# Editing a minibinder against an Aeribacillus protein

The target is the sporulation initiation phosphotransferase B C-terminal domain-containing protein from Aeribacillus.

Target sequence: MADQRERWSIVDALSHSRHDWMNKLQLIKGHLSLKKYDRVKEIIDEIVVDAKQESKLCNLNMPSFAELLLTYNWKGHLLILDYEVLGEAMDCSSLDEEMFHFTTDLFQILNQNIDKKQENHITVTLELFKTENNVRFFYDFNGILTDDKTLLTFLKQYQSDAITIQQIHFDTYEFTLMVSKS

Starting binder: MSLSRDRRGRLLRRARRLYRQILRAAREGGEDSRIAARRLEARYRRVIRRLHAFEDQEVLRAARA

Predicted starting complex, target first:
């Protein structure tokens, strides 16, 4: 079967990226024409923060995982992705393939088991501990699951020498888990 | 009530819950509590940005009128 991560043309990616920054510019123009100057400053600051977060993600030596996160929202999924990278950049190359496969499978299961009438979000927070040479991936789902059996079975049966899944927690409208380097 | 208003209401309740959790983590101290507080603050910022999106959509509609 074809590897999904290798099917993007540069032209397609640049087109999506252009659409994204054009939307940000239109938002700034909208607030300017209504003289909401404080909000314009906030939007610009958010854009700068987002650019820095993207750079941090791309500097972890995790090309497959980074591509998955950077392009996920362009693919029309029901699940909406956000990510954050906390801590100093470090080399995470040993985790790239495993985190790509785990996250791809997790997101596919979530997309198949969420309420289509609601907005469903997943936030992936990368926690970098450069001094300890350690990294953790915190997943925070917010939305409505139509059925949690497939998700629980997947998580309980997942076997890996590279990562450990822990701290699985379900609450009303929220599901979280932590993925640590083994 | 519209789906948009329902989503905004849920985000507001989530923001209040996260804020209480941040305050509790700050009172407890220690390194484990500091790490948890960093995570909670990041999540809180994301919720606030989503709440701003509702205002941003209203501005875009008004600017087009």
């Amino acid at each position: 079967m074809a590897d999904q991560r290798e099917r993007w043309s540069i032209v397609d990616a640049l087109s999506h990226s252009r659409h994204d920054w054009m939307n940000k510019l239109q938002l700034i123009k909208g607030h300017l024409s209504l003289k909401k100057y404080d909000r314009v400053k906030e939007i610009i600051d958010e854009i700068v923060v987002d650019a820095k977060q993207e750079s941090k993600l791309c500097n972890l030596n995790m090309p497959s995982f980074a591509e998955l996160l950077l392009t996920y929202n362009w693919k029309g999924h029901l699940l909406i992705l956000d990510y954050e990278v906390l801590g100093e950049a470090m080399d995470c190359s040993s985790l790239d393939e495993e985190m790509f496969h785990f996250t791809t499978d997790l997101f596919q299961i979530l997309n198949q088991n969420i309420d289509k009438k609601q907005e469903n979000h997943i936030t992936v927070t990368l926690e970098l501990f450069k001094t300890e040479n350690n990294v953790r991936f915190f997943y925070d789902f917010n939305g409505i699951l139509t059925d949690d059996k497939t998700l629980l079975t997947f998580l309980k049966q997942y076997q890996s020498d590279a990562i450990t899944i822990q701290q699985i927690h379900f609450d009303t409208y929220e599901f979280t888990l932590m993925v640590s380097k083994s | 009530m519209s789906l948009s208003r329902d989503r905004r209401g849920r985000l507001l309740r989530r923001a209040r819950r996260l804020y209480r959790q941040i305050l509790r983590a700050a009172r407890e101290g220690g390194e484990d509590s500091r790490i948890a507080a960093r995570r909670l603050e990041a999540r809180y910022r994301r919720v606030i940005r989503r709440l701003h999106a509702f205002e941003d959509q209203e501005v875009l509609r008004a600017a087009r009128a």

Every structure and every effect on binding described here is a computed prediction, not a measurement.

## 1. p.Val59Asp

The edit p.Val59Asp, in the binder's second helix, scores level with the starting design. Val59 lies against the target's Gly30, His31 and Leu34, whereas aspartate leaves these for a salt bridge with target Lys36. Binder Leu60 meanwhile shifts from target Leu27 to Gly30 and His31. The gains and losses seem to cancel, and the starting sequence remains the working design.

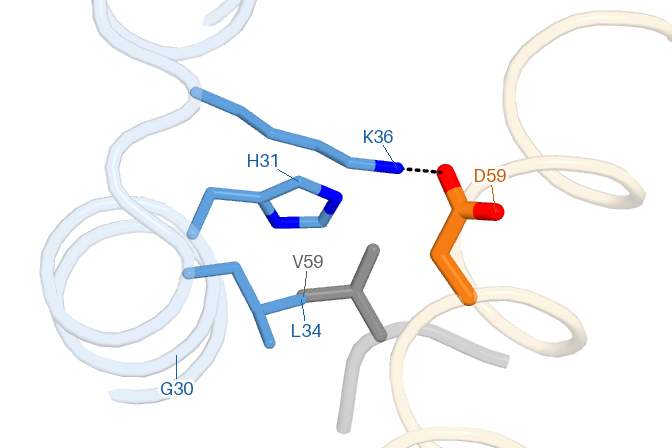
The edit p.Val59Asp, old side chain gray and new orange, with target Gly30, His31, Leu34 and Lys36 in blue. Each close-up shows one of several predicted models, with close polar atoms joined by dashes; the text counts only contacts that most of the models share.

## 2. p.Arg7Glu + p.Arg39Leu + p.Ala63Leu

By the score, p.Arg7Glu + p.Arg39Leu + p.Ala63Leu is superior, and it becomes the working design. In the first helix, binder Arg7 rests on target Glu119; glutamate instead hydrogen-bonds to that residue's backbone and touches target Gln118.

In the second helix, binder Arg39 pairs with target Glu127 but sits near the like charge of target Arg136. Leucine keeps the contact with target Phe138 and adds Thr125, while binder Arg38 takes over the bridge to Glu127. Binder Leu63 settles on target Gly30, which alanine only grazes. Less repulsion and fuller packing may outweigh the salt bridges lost by binder Arg43 and Arg45, though no single edit can take the credit.

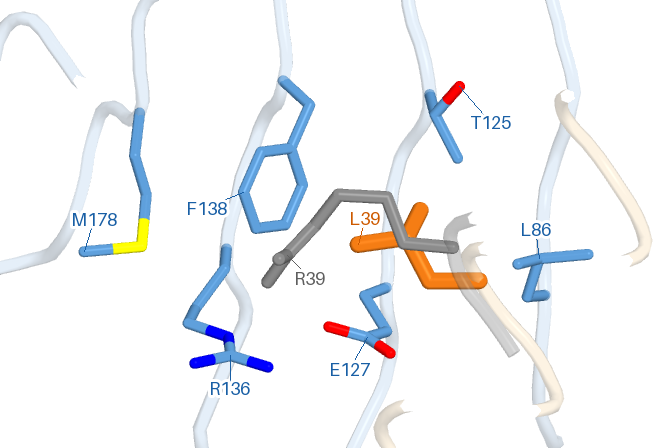
The edit p.Arg39Leu among target Leu86, Thr125, Glu127, Arg136, Phe138 and Met178.

## 3. p.Ile35Leu + p.Leu39Tyr + p.Leu63Ile

The second-helix variant p.Ile35Leu + p.Leu39Tyr + p.Leu63Ile is comparable to the working design and is set aside. The isomer swaps at binder positions 35 and 63 preserve contact with target Phe129 and Gly30, respectively. Tyr39 covers target Thr125 and Phe138 as leucine does, adding a hydrogen bond to target Asp140. This patch appears to accept either an aliphatic or an aromatic side chain.

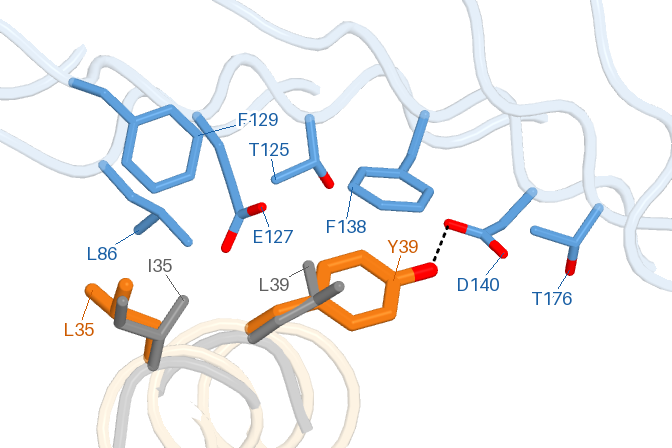
The edits p.Ile35Leu + p.Leu39Tyr beside target Thr125, Phe129, Phe138 and Asp140.

## 4. p.Arg14Tyr

With p.Arg14Tyr in the first helix, the design is inferior by the score, so arginine stays. Arg14 hydrogen-bonds to target Asn142 and forms a salt bridge with target Glu174. Tyrosine still touches Asn142, but loses that hydrogen bond and offers Glu174 only an uncharged partner. Binder Arg10 also leaves target Tyr173. A positive charge probably suits this acidic spot better.

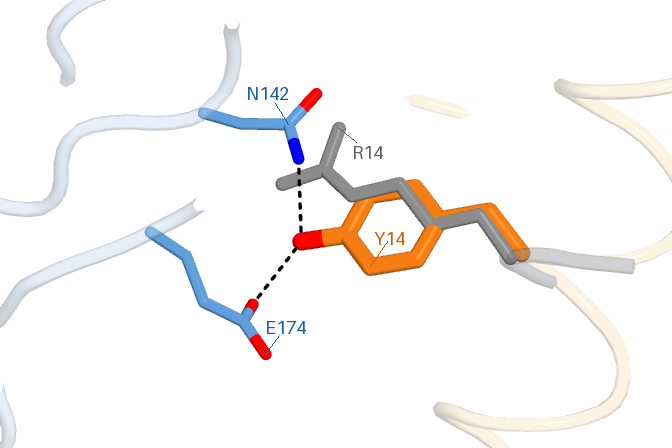
The edit p.Arg14Tyr near target Asn142 and Glu174, with the old binder overlaid on the new pose.

## 5. p.Arg10Met

The first-helix edit p.Arg10Met proves far inferior and is dropped. Arg10 hydrogen-bonds to target Gln118 and lies against target Tyr173, both in loops. Methionine holds neither, and binder Leu39 and Arg46 lose some packing as well. Methionine is long and flexible but lacks the guanidinium group, which suggests that length alone is insufficient here.

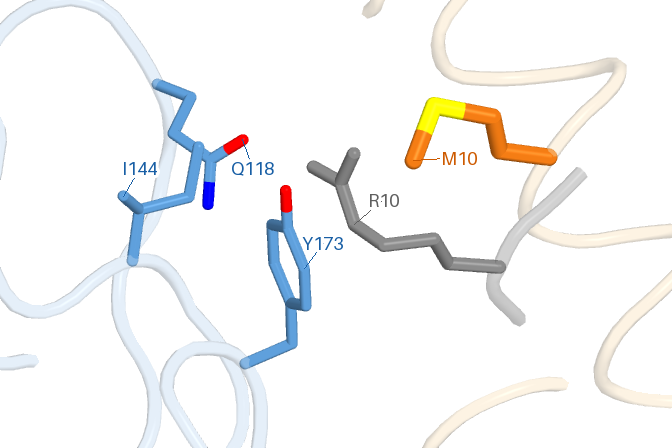
The edit p.Arg10Met with target Gln118, Ile144 and Tyr173.

## 6. p.Arg50Lys

The score places p.Arg50Lys, in the second helix, as far inferior to the working design. Both side chains are positive and both touch target His121, so the local contacts do not explain the drop. Farther away, binder Glu7 loses target Gln118 and Glu119, and binder Arg10 loses target Tyr173. Arg50 may help seat the first helix indirectly, and it is retained.

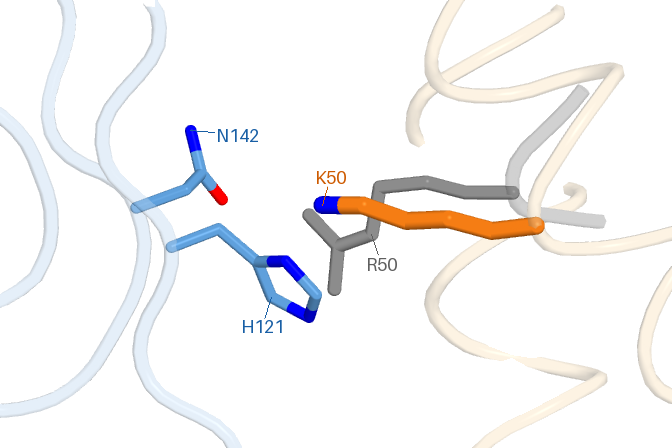
The edit p.Arg50Lys beside target His121 and Asn142.

## 7. p.Ala42Asn

Midway along the second helix, p.Ala42Asn gives a far inferior variant, which is discarded. Alanine touches target Leu86, while asparagine lies against target Glu84 instead. Binder Arg45 regains its bridge to Glu84, but binder Arg14 loses its hydrogen bond to target Asn142. A plausible cost is placing a polar amide beside a hydrophobic residue with no hydrogen bond to the target in return.

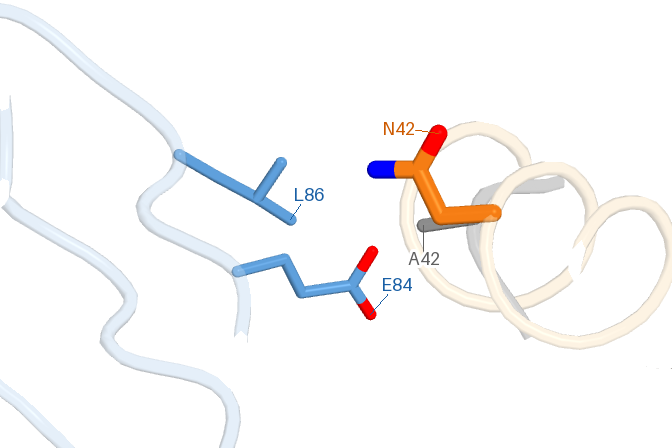
The edit p.Ala42Asn with target Glu84 and Leu86.

## 8. p.Phe54Leu

The edit p.Phe54Leu leaves the score essentially unchanged and is not kept. Neither side chain at this second-helix position makes lasting contact with the target. Binder Glu7 and Arg10 lose the same contacts as in variant 6, this time without penalty, so those losses alone are unlikely to explain the lysine result.

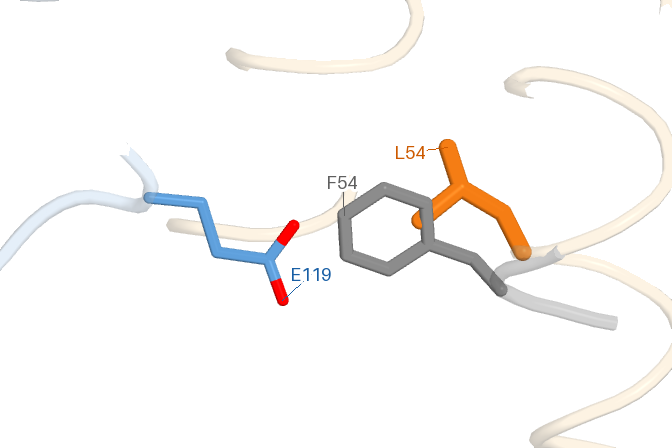
The edit p.Phe54Leu shown with target Glu119.

## 9. p.Arg10Asn

Against the working design, p.Arg10Asn is inferior by the score, and Arg10 remains. Asparagine can form hydrogen bonds but is presumably too short to reach target Gln118 and Tyr173, and it finds no other stable partner. Binder Arg38 and Arg46 also lose packing against target Leu86 and Glu84, respectively.

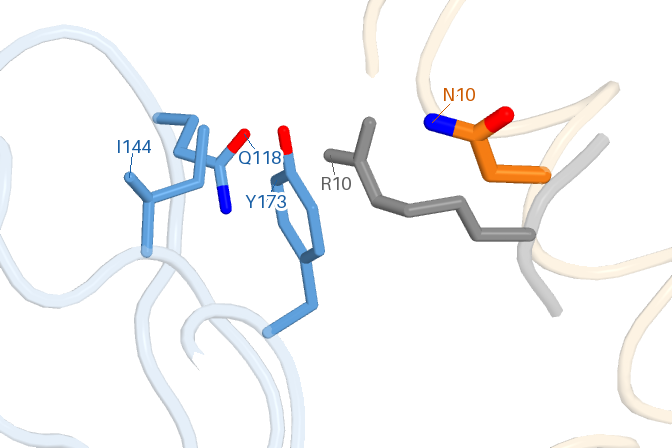
The edit p.Arg10Asn with target Gln118, Ile144 and Tyr173.

## 10. p.Ala42Val

The variant p.Ala42Val is superior by the score and becomes the working design. Valine keeps alanine's contact with target Leu86 and also reaches target Glu84, to which binder Arg45 again forms a salt bridge. That bridge appears with asparagine too, so it cannot by itself account for the gain. More likely, a small branched hydrophobic side chain fills the space over this target strand more completely.

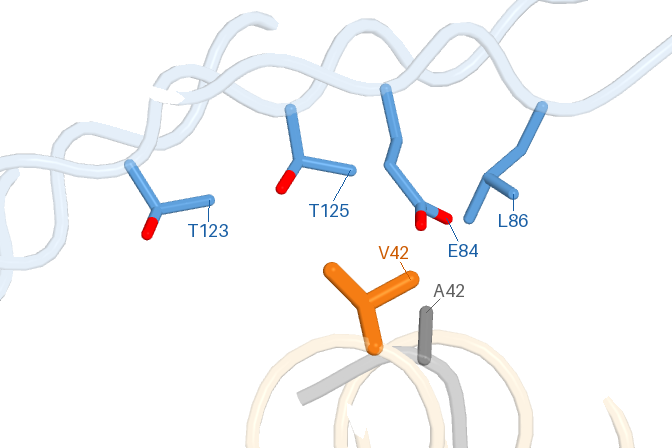
The edit p.Ala42Val among target Glu84, Leu86, Thr123 and Thr125.

## 11. p.Arg10Glu

The charge reversal p.Arg10Glu scores as inferior and is not carried forward. Glutamate gives up target Gln118 and Tyr173, and binder Arg46 loses its packing against target Glu84. Methionine and asparagine show the same pattern, implying that the site favors arginine's combination of reach and hydrogen-bond donors. The contacts leave unclear why methionine fares worst.

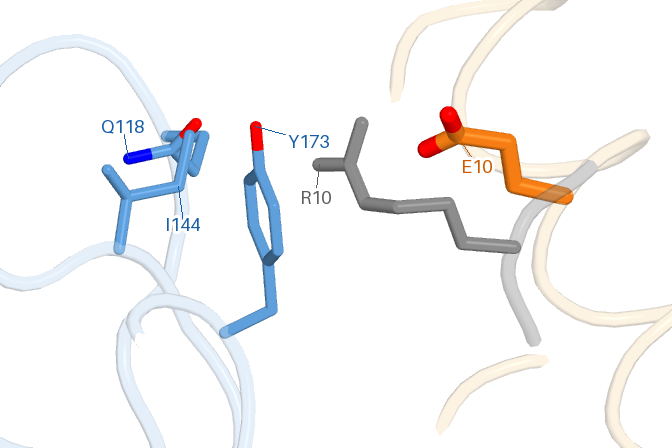
The edit p.Arg10Glu with target Gln118, Ile144 and Tyr173.

## 12. p.Val59Asp + p.Leu60Met

Near the end of the second helix, p.Val59Asp + p.Leu60Met comes out superior, and both edits enter the working design. Asp59 bridges to target Lys36 as in variant 1, but now also keeps valine's contacts with target His31 and Leu34 and hydrogen-bonds to His31. Binder position 60 retains target Leu27 while trading Gln26 for Gly30. Binder His52 loses a hydrogen bond to target Arg39.

Methionine may complement aspartate by covering the glycine that valine vacates. However, it is not tested alone, and the working design has changed since variant 1, so the source of the gain is uncertain.

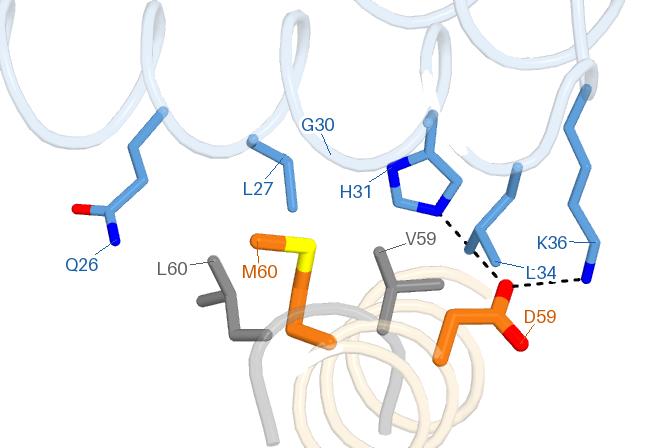
The edits p.Val59Asp + p.Leu60Met against target Gln26, Leu27, Gly30, His31, Leu34 and Lys36.

## 13. p.Val42Asn + p.Asp56Gln

The second-helix pair p.Val42Asn + p.Asp56Gln is far inferior by the score and is rejected. The binder's predicted placement is too uncertain for new contacts to be read. In the working design, Val42 covers target Glu84 and Leu86, while Asp56 touches target Leu27, hydrogen-bonds to target His31 and pairs with target Arg39. Neutral glutamine cannot form that salt bridge, but Asn42 already scores poorly in variant 7, so the effect of Gln56 is unresolved.

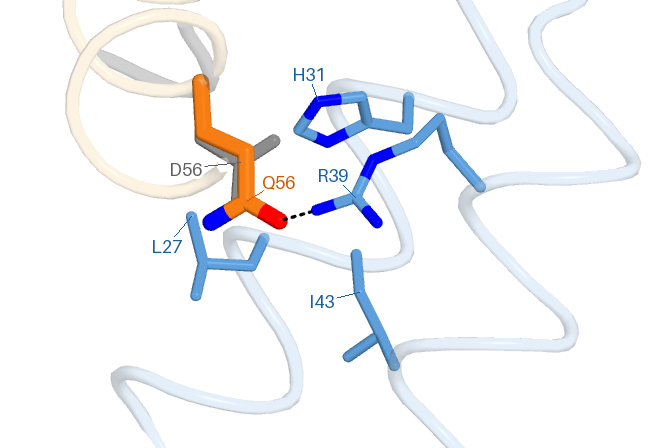
The edit p.Asp56Gln with target Leu27, His31, Arg39 and Ile43.

## 14. p.Ile35Arg

Early in the second helix, p.Ile35Arg yields a superior variant, which is adopted as the working design. Arginine lies against target Phe129 as isoleucine does and adds a salt bridge to target Glu132. Among other shifts, binder Arg43 gains packing on target Phe138, and binder Arg38 exchanges its bridge to target Glu127 for contact with Leu86. The likely advantage is a side chain that both covers the aromatic ring and pairs with a nearby acid, which neither isoleucine nor leucine can do.

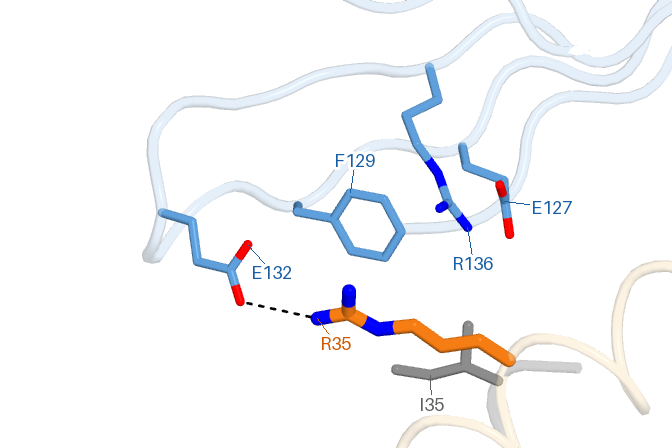
The edit p.Ile35Arg among target Glu127, Phe129, Glu132 and Arg136.

## 15. p.Ala62Arg

Close to the binder's C-terminus, p.Ala62Arg scores on a par with the working design, which keeps alanine. Ala62 has no regular partner on the target. Arginine brings a like charge near target Lys36, and contact with target His31 shifts from binder Asp59 toward Met60. Any repulsion seems mild, perhaps because water screens it at the rim of the interface.

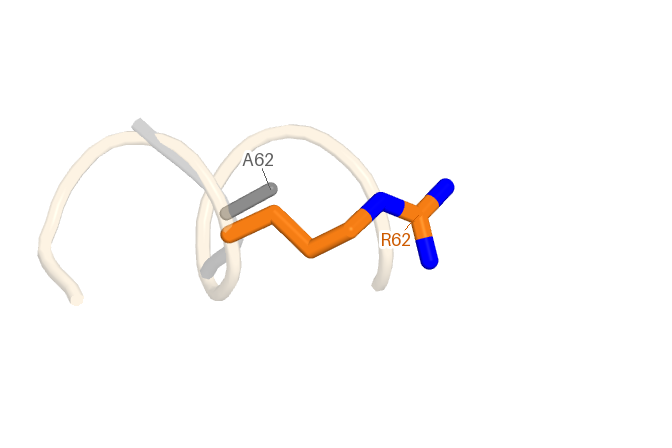
The edit p.Ala62Arg, with no target residue near enough to be drawn.

## The final design and what the target favors

The best design overall is variant 14, far superior to the start by the score and with a confidently predicted interface. It carries p.Arg7Glu + p.Ile35Arg + p.Arg39Leu + p.Ala42Val + p.Val59Asp + p.Leu60Met + p.Ala63Leu.

Final binder: MSLSRDERGRLLRRARRLYRQILRAAREGGEDSRRAARLLEVRYRRVIRRLHAFEDQEDMRALRA

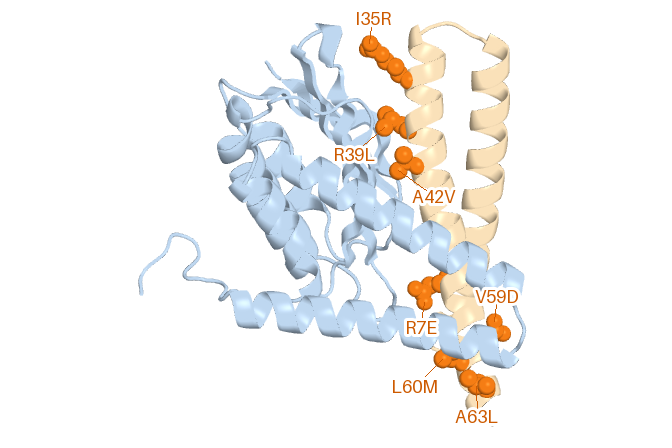
The whole final complex, target pale blue and binder pale orange, with side chains that differ from the start as orange spheres.

The predictions favor a binder that meets the target's acidic strands with arginines. Binder Arg14, Arg17 and Arg43 gather around target Glu174 and Asp140, while binder Arg45 and Arg46 serve target Glu84 and Asp82, though only Arg14 among these is tested directly. Arginine is also preferred at binder position 10, facing target Gln118 and Tyr173, at 35, facing Phe129 and Glu132, and at 50, facing His121.

Amid these charges, the predictions favor hydrophobic packing: valine at binder position 42 over target Leu86, and leucine or possibly tyrosine at 39 over target Thr125 and Phe138. On the target's helical surface, the favored arrangement pairs binder Asp56 and Asp59 with target His31, Lys36 and Arg39, while binder Met60 and Leu63 cover the patch around target Gly30.

The edits to avoid, as modelled, are asparagine at binder position 42 and replacement of binder Arg10, Arg14 or Arg50, the last even by lysine. The edits tried at binder positions 54 and 62 make little difference to predicted binding.